A glutamate on a β-strand is the most distinctive residue of this site on the cupin domain-containing protein from Candidatus Hydrogenedentes. Around it lie aliphatic side chains, prolines and glycine-containing loops. The binder is a nanobody, and both chains are numbered sequentially, so its positions do not follow an antibody scheme. All structures and binding outcomes here are predictions, with no affinity measurement behind them.

Target sequence: MDSRPYLKVNAETQDKERSICGFRQRLLKKEDGAPTSVTRLRTDNAQAHWHRHTHEYYYVLSGEGAIIIDGEEVPVKAGDCVWIRPGHLHQAVGNFEALIMGTPPFDYDDVIMEPPGA

Starting nanobody: QVQLVESGGGMVQPGGSLRLSCAASGFTFRKYWMAWVRRAPGKGPEWVSTILAITGITYYADSVKGRFTISRDNAKNTLYLQMNSLKPEDTALYYCARIRRRNLSLSLDALDYWGQGTQVTVSS

The two are predicted to dock like this:
């Protein structure tokens, strides 16, 4: 049982992984028991998807582009913070880096590629 | 009625340049993502390039990247394709197309209206 009051992770110690949104370095994950997942992402050929449960946040670290949310082109640049509620199709476009947070933590089974039904 | 009318095609030698134009009418042009598609002799259609409406972000097929430039003028309802360093394999009928308002897809299935095309022929 880990008794420490914190978990500190530096992105440079984390593997770069291919994801549906680009290349990611996971900092805090579901497996860590944290109430929010935290990921550093460089967007690349991102696929449209949505979540049933997880609230998703983008904080743009550098670059510029857009997030297509339910068909709306939402421009983003460094310093922008975007909250995407569950149930909304979204797709990052362009080349930017962002901190991606999910509450509750992202779960593989909560990433849905088919467009939301009625 | 959605109308897309391409112009600017012609014959050019390899290494040459052409600028294609597409005049759009019958819809709110500035709100739609737009694409160029081409059909080479004896082949099916091939997506060439896409430009977004608000950010102006552009995408290119690998075969034209670095040589072709898509642009738009929303005040004139006009889409452009600047084609430089043309090769014989660029010979095709070039179509202007409108993209359905959805998620971004760099495929032909995303296109809902097409023009009649303008012929580009690259030969010695």
């Amino acid at each position: 049982m880990d008794s420490r009051p914190y978990l500190k992770v530096n992105a440079e110690t984390q593997d770069k992984e291919r994801s549906i949104c680009g290349f990611r370095q996971r900092l805090l994950k579901k497996e860590d028991g944290a109430p929010t997942s935290v990921t550093r992402l460089r967007t690349d050929n991102a696929q449209a998807h949505w979540h049933r449960h997880t609230h998703e946040y983008y904080y743009v670290l550098s670059g510029e582009g857009a997030i297509i949310i339910d068909g709306e082109e939402v421009p983003v640049k460094a310093g922008d913070c975007v909250w995407i509620r569950p149930g909304h199709l979204h797709q990052a476009v362009g080349n930017f880096e962002a901190l991606i947070m999910g509450t509750p933590p992202f779960d593989y089974d909560d990433v849905i590629m088919e467009p939301p039904g009625a | 009625q959605v109308q897309l009318v391409e112009s600017g095609g012609g014959m050019v030698q390899p290494g040459g340049s052409l600028r294609l134009s597409c005049a759009a009418s019958g819809f709110t042009f500035r709100k739609y993502w737009m694409a160029w598609v081409r059909r080479a002799p004896g082949k099916g259609p091939e997506w060439v390039s896409t430009i977004l409406a608000i950010t102006g972000i552009t995408y290119y097929a690998d075969s034209v990247k670095g040589r072709f430039t898509i642009s738009r003028d929303n005040a004139k309802n006009t889409l452009y394709l600047q084609m430089n360093s043309l090769k014989p394999e660029d010979t095709a009928l070039y179509y202007c197309a409108r993209i359905r308002r959805r998620n971004l897809s760099l495929s032909l299935d995303a296109l809902d209206y097409w023009g009649q095309g303008t012929q580009v022929t690259v030969s010695s």

In the starting model, the nanobody's CDR2 gathers around that glutamate, target E73. L52, I54 and T55 lie against it, with hydrogen bonds from the I54 and T55 backbones and the T55 hydroxyl, while I57 rests on target G65 and V93. W33 in CDR1 also hydrogen-bonds to E73 and leans on target I68. From CDR3, N103 meets target A48, and L104 covers target V93 while its backbone bonds to target Q91. Every swap below is in the nanobody.

The first mutant is I54Y/R102F/L104S, and computed binding goes down sharply. It replaces the isoleucine lying on target E73 and P75, a CDR3 arginine that only grazes target I68 and G71, and the leucine over V93. No reliable pose emerges, so the new contacts are unknown. Disturbing aliphatic contacts in both loops is a plausible cause, but no single swap can be blamed.

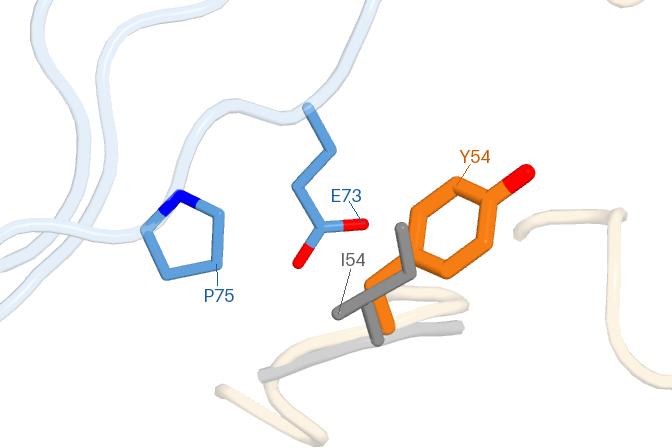
I54Y is laid onto the earlier design's pose beside target E73 and P75, with the old side chain gray, the new one orange and the target's residues blue. Throughout, dashed lines are the polar contacts of just the one model drawn; the text counts only contacts that most of the models share.

With I54G alone, predicted affinity decreases steeply from the start. Glycine removes the branched side chain that covers target E73 and P75, and again the model cannot place the nanobody with confidence. A backbone hydrogen bond remains chemically possible, so I suspect the cost lies in lost nonpolar contact or a looser CDR2.

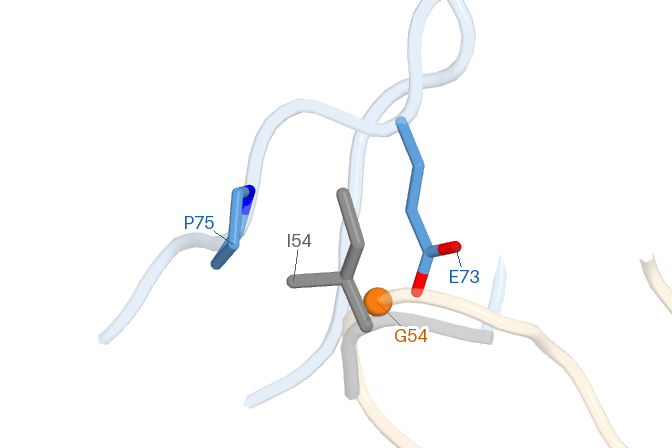
I54G is overlaid on the earlier design's pose, with target E73 and P75.

Next comes A53N in CDR2, which takes computed binding down. The alanine only brushes target E73, and the mutant has no dependable pose to compare. A larger polar group may be awkward here in these surroundings, though the contacts cannot confirm it. The starting nanobody remains the best design so far.

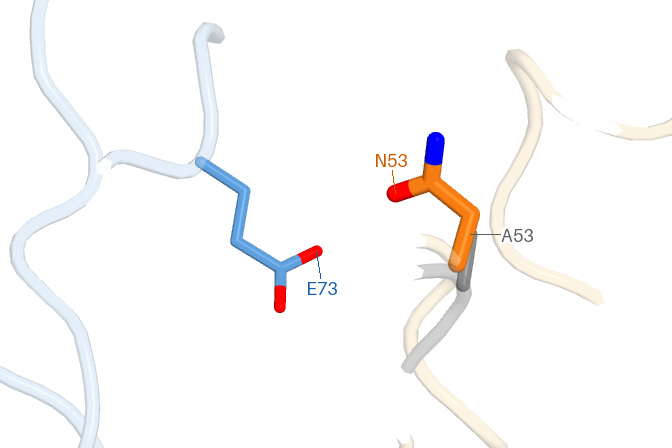
A53N is shown beside target E73.

The same swap returns in W33F/A53N/N103W, and predicted affinity increases. F33 stays against target I68 but, lacking the indole NH, gives up the hydrogen bond to E73. N53 now bonds to that glutamate through its backbone. In CDR3, where asparagine meets only target A48, tryptophan spreads across A48, L89 and P115.

A broad ring suits that nonpolar patch and is a tempting explanation, although the swaps arrive together and none can take the credit. All three carry forward into the best design so far, whose model also has a backbone-to-backbone hydrogen bond between its R102 and target G71.

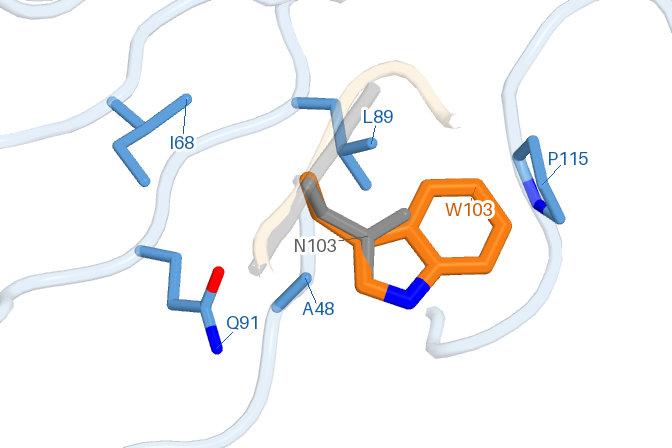
N103W is shown among target A48, I68, L89, Q91 and P115.

On this background, Y59T sends computed binding down a long way. The CDR2 tyrosine only skims target V93 and G94, and threonine still skims V93, but the whole pose shifts. Nanobody L52 gains contact with target I68, and nanobody L106 with target Q91, while R102 loses its bond to G71 and W103 leaves A48 and L89. The damage probably comes from this rearrangement more than from the small local change.

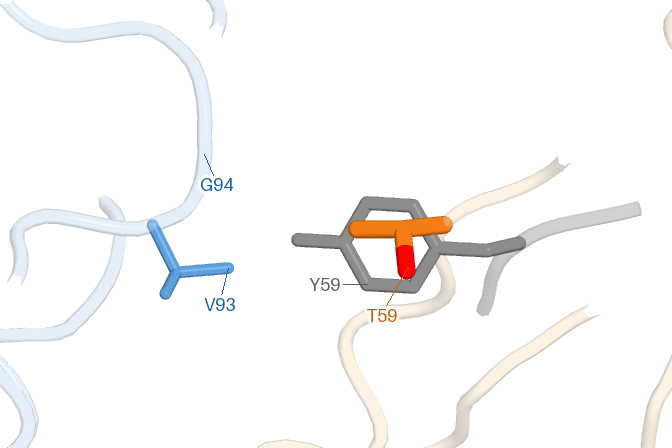
Y59T is shown with target V93 and G94.

R102Y/W103I/L108V changes CDR3 alone, and the decrease in predicted affinity is large. Y102 lacks the backbone bond to target G71 and merely brushes D70, G71 and L89. I103 finds no lasting contact where tryptophan spans the nonpolar patch, and nanobody L104 moves from target V93 to I68. Position 108 has no steady hold on the target with either residue. The losses at 102 and 103 look the likelier causes, but they cannot be separated.

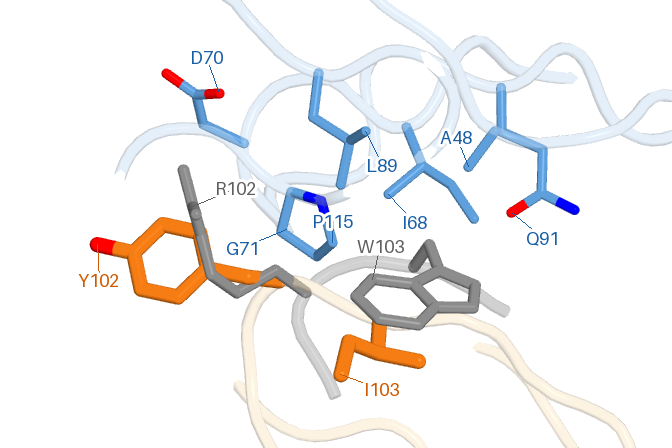
R102Y and W103I are shown near target residues including A48, G71, L89 and P115.

Back in CDR1, the swap is F33I, and computed binding goes up. Isoleucine actually touches target I68 less than phenylalanine does, and nanobody I57 loses its contact with target V93. However, nanobody R101 gains a hydrogen bond to the backbone of target G71. Perhaps the smaller residue lets CDR3 settle differently in this background. I33 is kept in the best design so far.

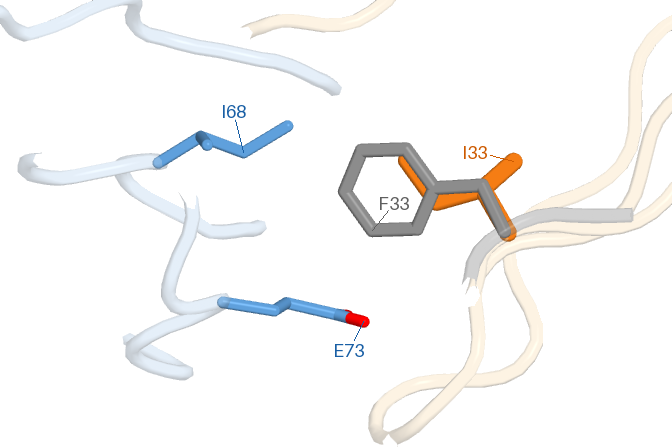
F33I is shown with target I68 and E73.

Predicted affinity with L108P decreases. Neither leucine nor proline makes lasting contact with the target from this CDR3 position, yet the bond from R101 to target G71 disappears. Proline restricts the backbone and has no amide hydrogen, so it may act indirectly through the shape of the loop.

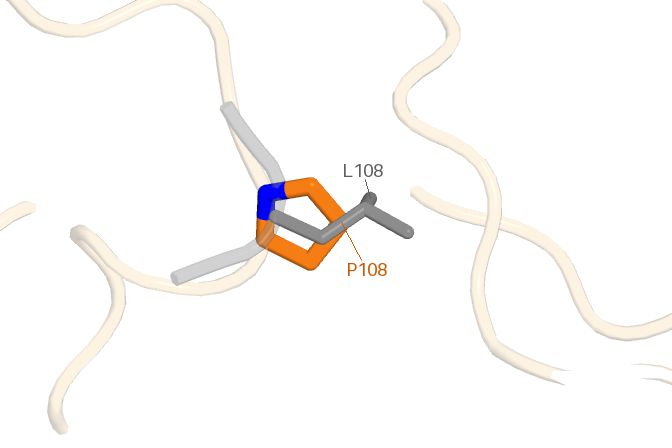
L108P is shown with no target residue near enough to draw.

The R102L mutant brings computed binding down as well. Leucine preserves the backbone-to-backbone bond with target G71 and even fits more closely against that glycine, but neighboring R101 loses its own bond there. Arginine may be the better residue for keeping this stretch of CDR3 in place beside an acidic part of the target. It stays in the design.

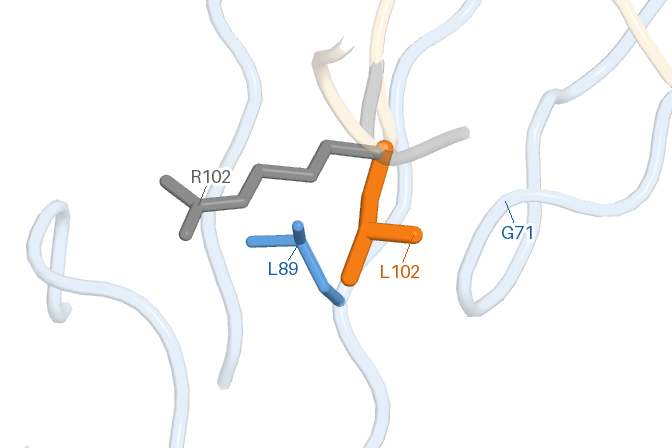
R102L is shown with target G71 and L89.

N53G removes a side chain from CDR2, and predicted affinity increases. The hydrogen bond to target E73 survives, since it comes from the backbone. Farther along the loop, I57 regains target V93 and Y59 now settles against it too. My reading is that the asparagine side chain is dispensable, and that glycine's size or flexibility lets CDR2 sit closer. The best design so far now carries I33, G53 and W103.

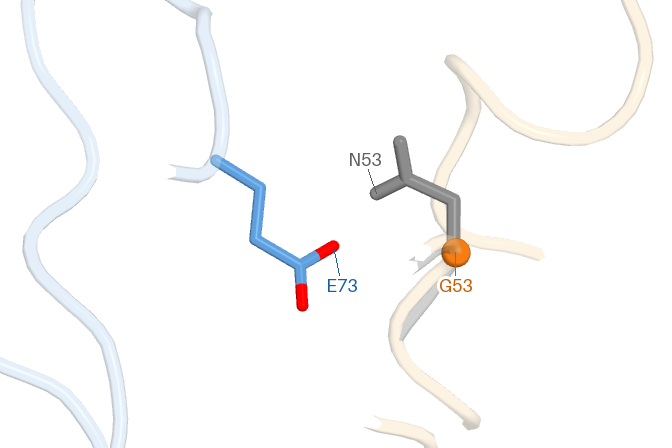
N53G is shown beside target E73.

When L108P is tried on this new background, computed binding goes down heavily. Position 108 still has no steady target contact, and R101 again loses its bond to G71. Nanobody Y59 trades its seat on V93 for a hydrogen bond to the backbone of target G94, and nanobody R102 gains one to the backbone of target P116. These new bonds evidently do not compensate, which fits the idea that proline distorts the loop.

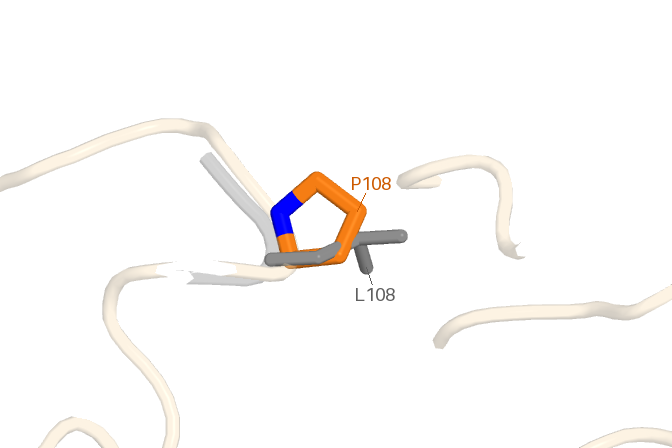
L108P is shown in the G53 background, with no target residue within drawing range.

R102L is also repeated with G53 present, and predicted affinity decreases. As before, leucine lies against target G71 and keeps the backbone bond, while the R101 bond is lost. This time Y59 also comes off target V93. The same outcome in both backgrounds suggests that R102 contributes something beyond its backbone contact.

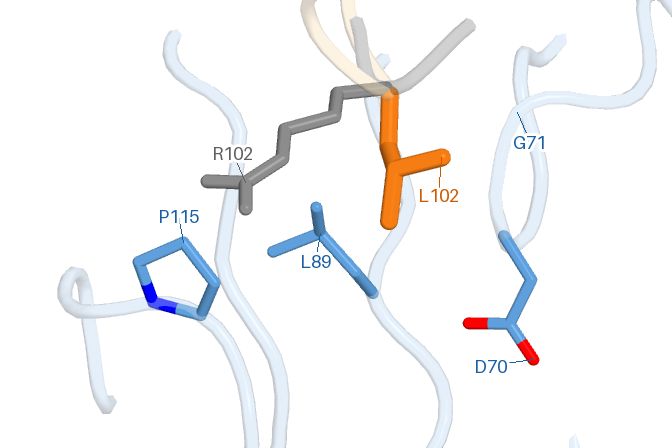
R102L is shown with target D70, G71, L89 and P115.

The reversal I33F leaves computed binding essentially unchanged. Phenylalanine presses against target I68 and E73, where isoleucine only grazes I68, but the R101 bond to G71 and the Y59 contact with V93 both go. Gains and losses may simply cancel. Isoleucine's advantage therefore seems to depend on context, and losing the R101 bond does not always carry a net cost. I33 is retained.

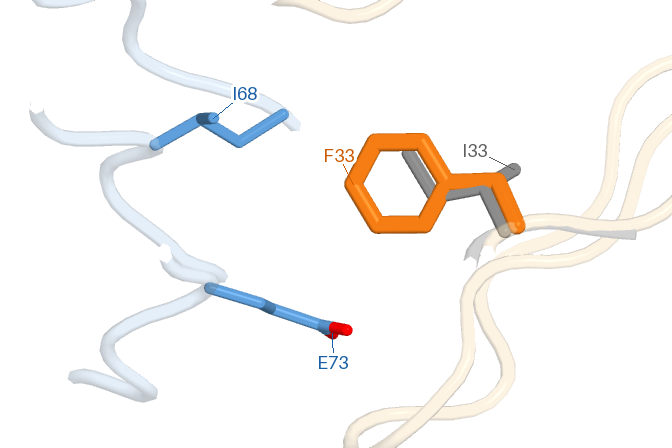
I33F is shown with target I68 and E73.

With Y59L, predicted affinity holds about level. Tyrosine rests on target V93, whereas leucine makes no persistent target contact, so that interaction appears to be worth little. Given the result with threonine, position 59 may need enough bulk to support the pose, though the two swaps are made in different backgrounds. The design keeps Y59.

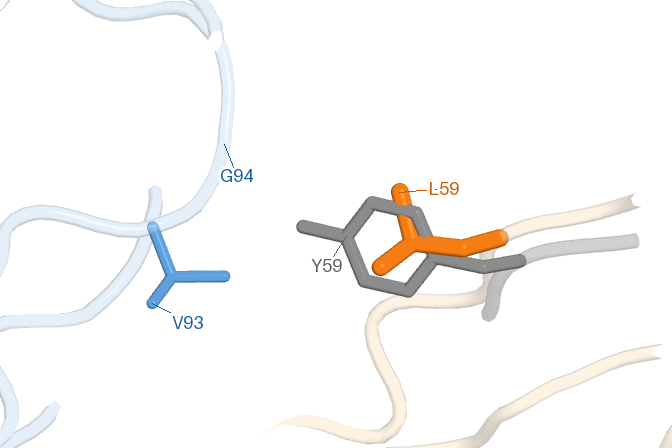
Y59L is shown with target V93 and G94.

G53A/W103N/L104G restores two starting residues and strips a leucine to glycine, and computed binding goes far down. The mutant has no trustworthy pose. It gives up the glycine bonded to target E73, the tryptophan that by now covers target A48, L89, Q91 and P115, and the leucine over V93. Removing so much nonpolar surface from CDR3 is a likely cause, but each swap's share is unknown.

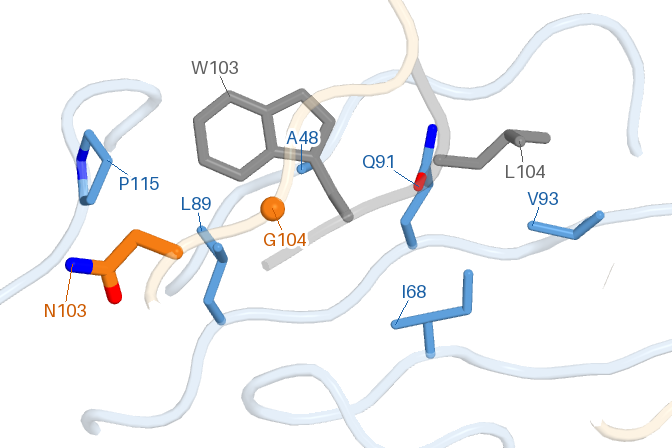
W103N and L104G are laid onto the earlier design's pose, near target residues including A48, L89, Q91, V93 and P115.

For R101P/R102Y/W103H, predicted affinity decreases greatly, and the model cannot settle on a placement. The replaced residues are those that hydrogen-bond to target G71 and cover the nonpolar patch. Proline cannot supply arginine's side-chain bond, and histidine is smaller and more polar than tryptophan, but any of the three swaps could contribute.

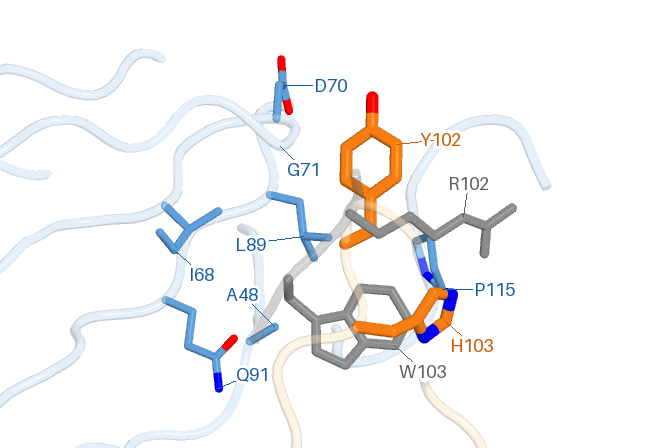
R102Y and W103H are shown near target residues including A48, D70, G71, L89 and P115.

The best design overall is the one reached with N53G, which differs from the start by W33I/A53G/N103W. Its computed binding is far above the starting nanobody's, although the modelled interface is only moderately confident.

Final nanobody: QVQLVESGGGMVQPGGSLRLSCAASGFTFRKYIMAWVRRAPGKGPEWVSTILGITGITYYADSVKGRFTISRDNAKNTLYLQMNSLKPEDTALYYCARIRRRWLSLSLDALDYWGQGTQVTVSS

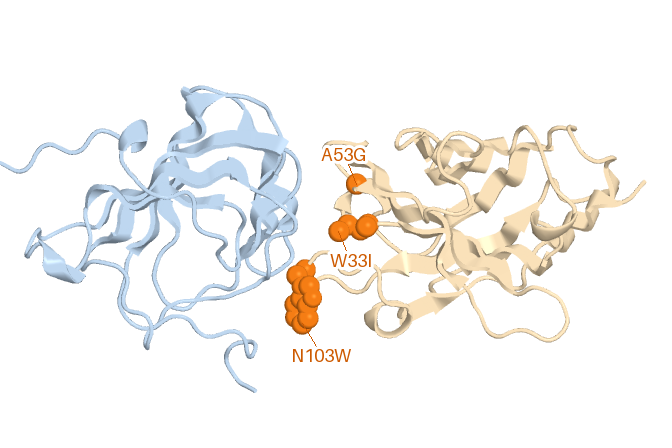
The whole final complex is shown with the target pale blue, the nanobody pale orange and the side chains that differ from the start as orange spheres.

The predictions favor a binder that holds target E73 with CDR2, using the backbone of residues 53 to 55 and the T55 hydroxyl. Glycine does better than asparagine at 53, and isoleucine at 54 supplies nonpolar cover for target E73 and P75. In CDR3 they favor arginines at 101 and 102 beside target G71, a large aromatic at 103 over target A48, L89, Q91 and P115, and leucine at 104, joining nanobody L52 and I57 on target V93. The evidence for 101, 103 and 104 comes only from combined swaps and modelled contacts.

There is more latitude at nanobody position 33, where isoleucine and phenylalanine are comparable once G53 is present, and at 59, which accepts tyrosine or leucine. The predictions argue against glycine at 54, threonine at 59, leucine at 102 and shrinking the nonpolar pair at 103 and 104. They also disfavor proline at 108, even though that position makes no steady contact with the target.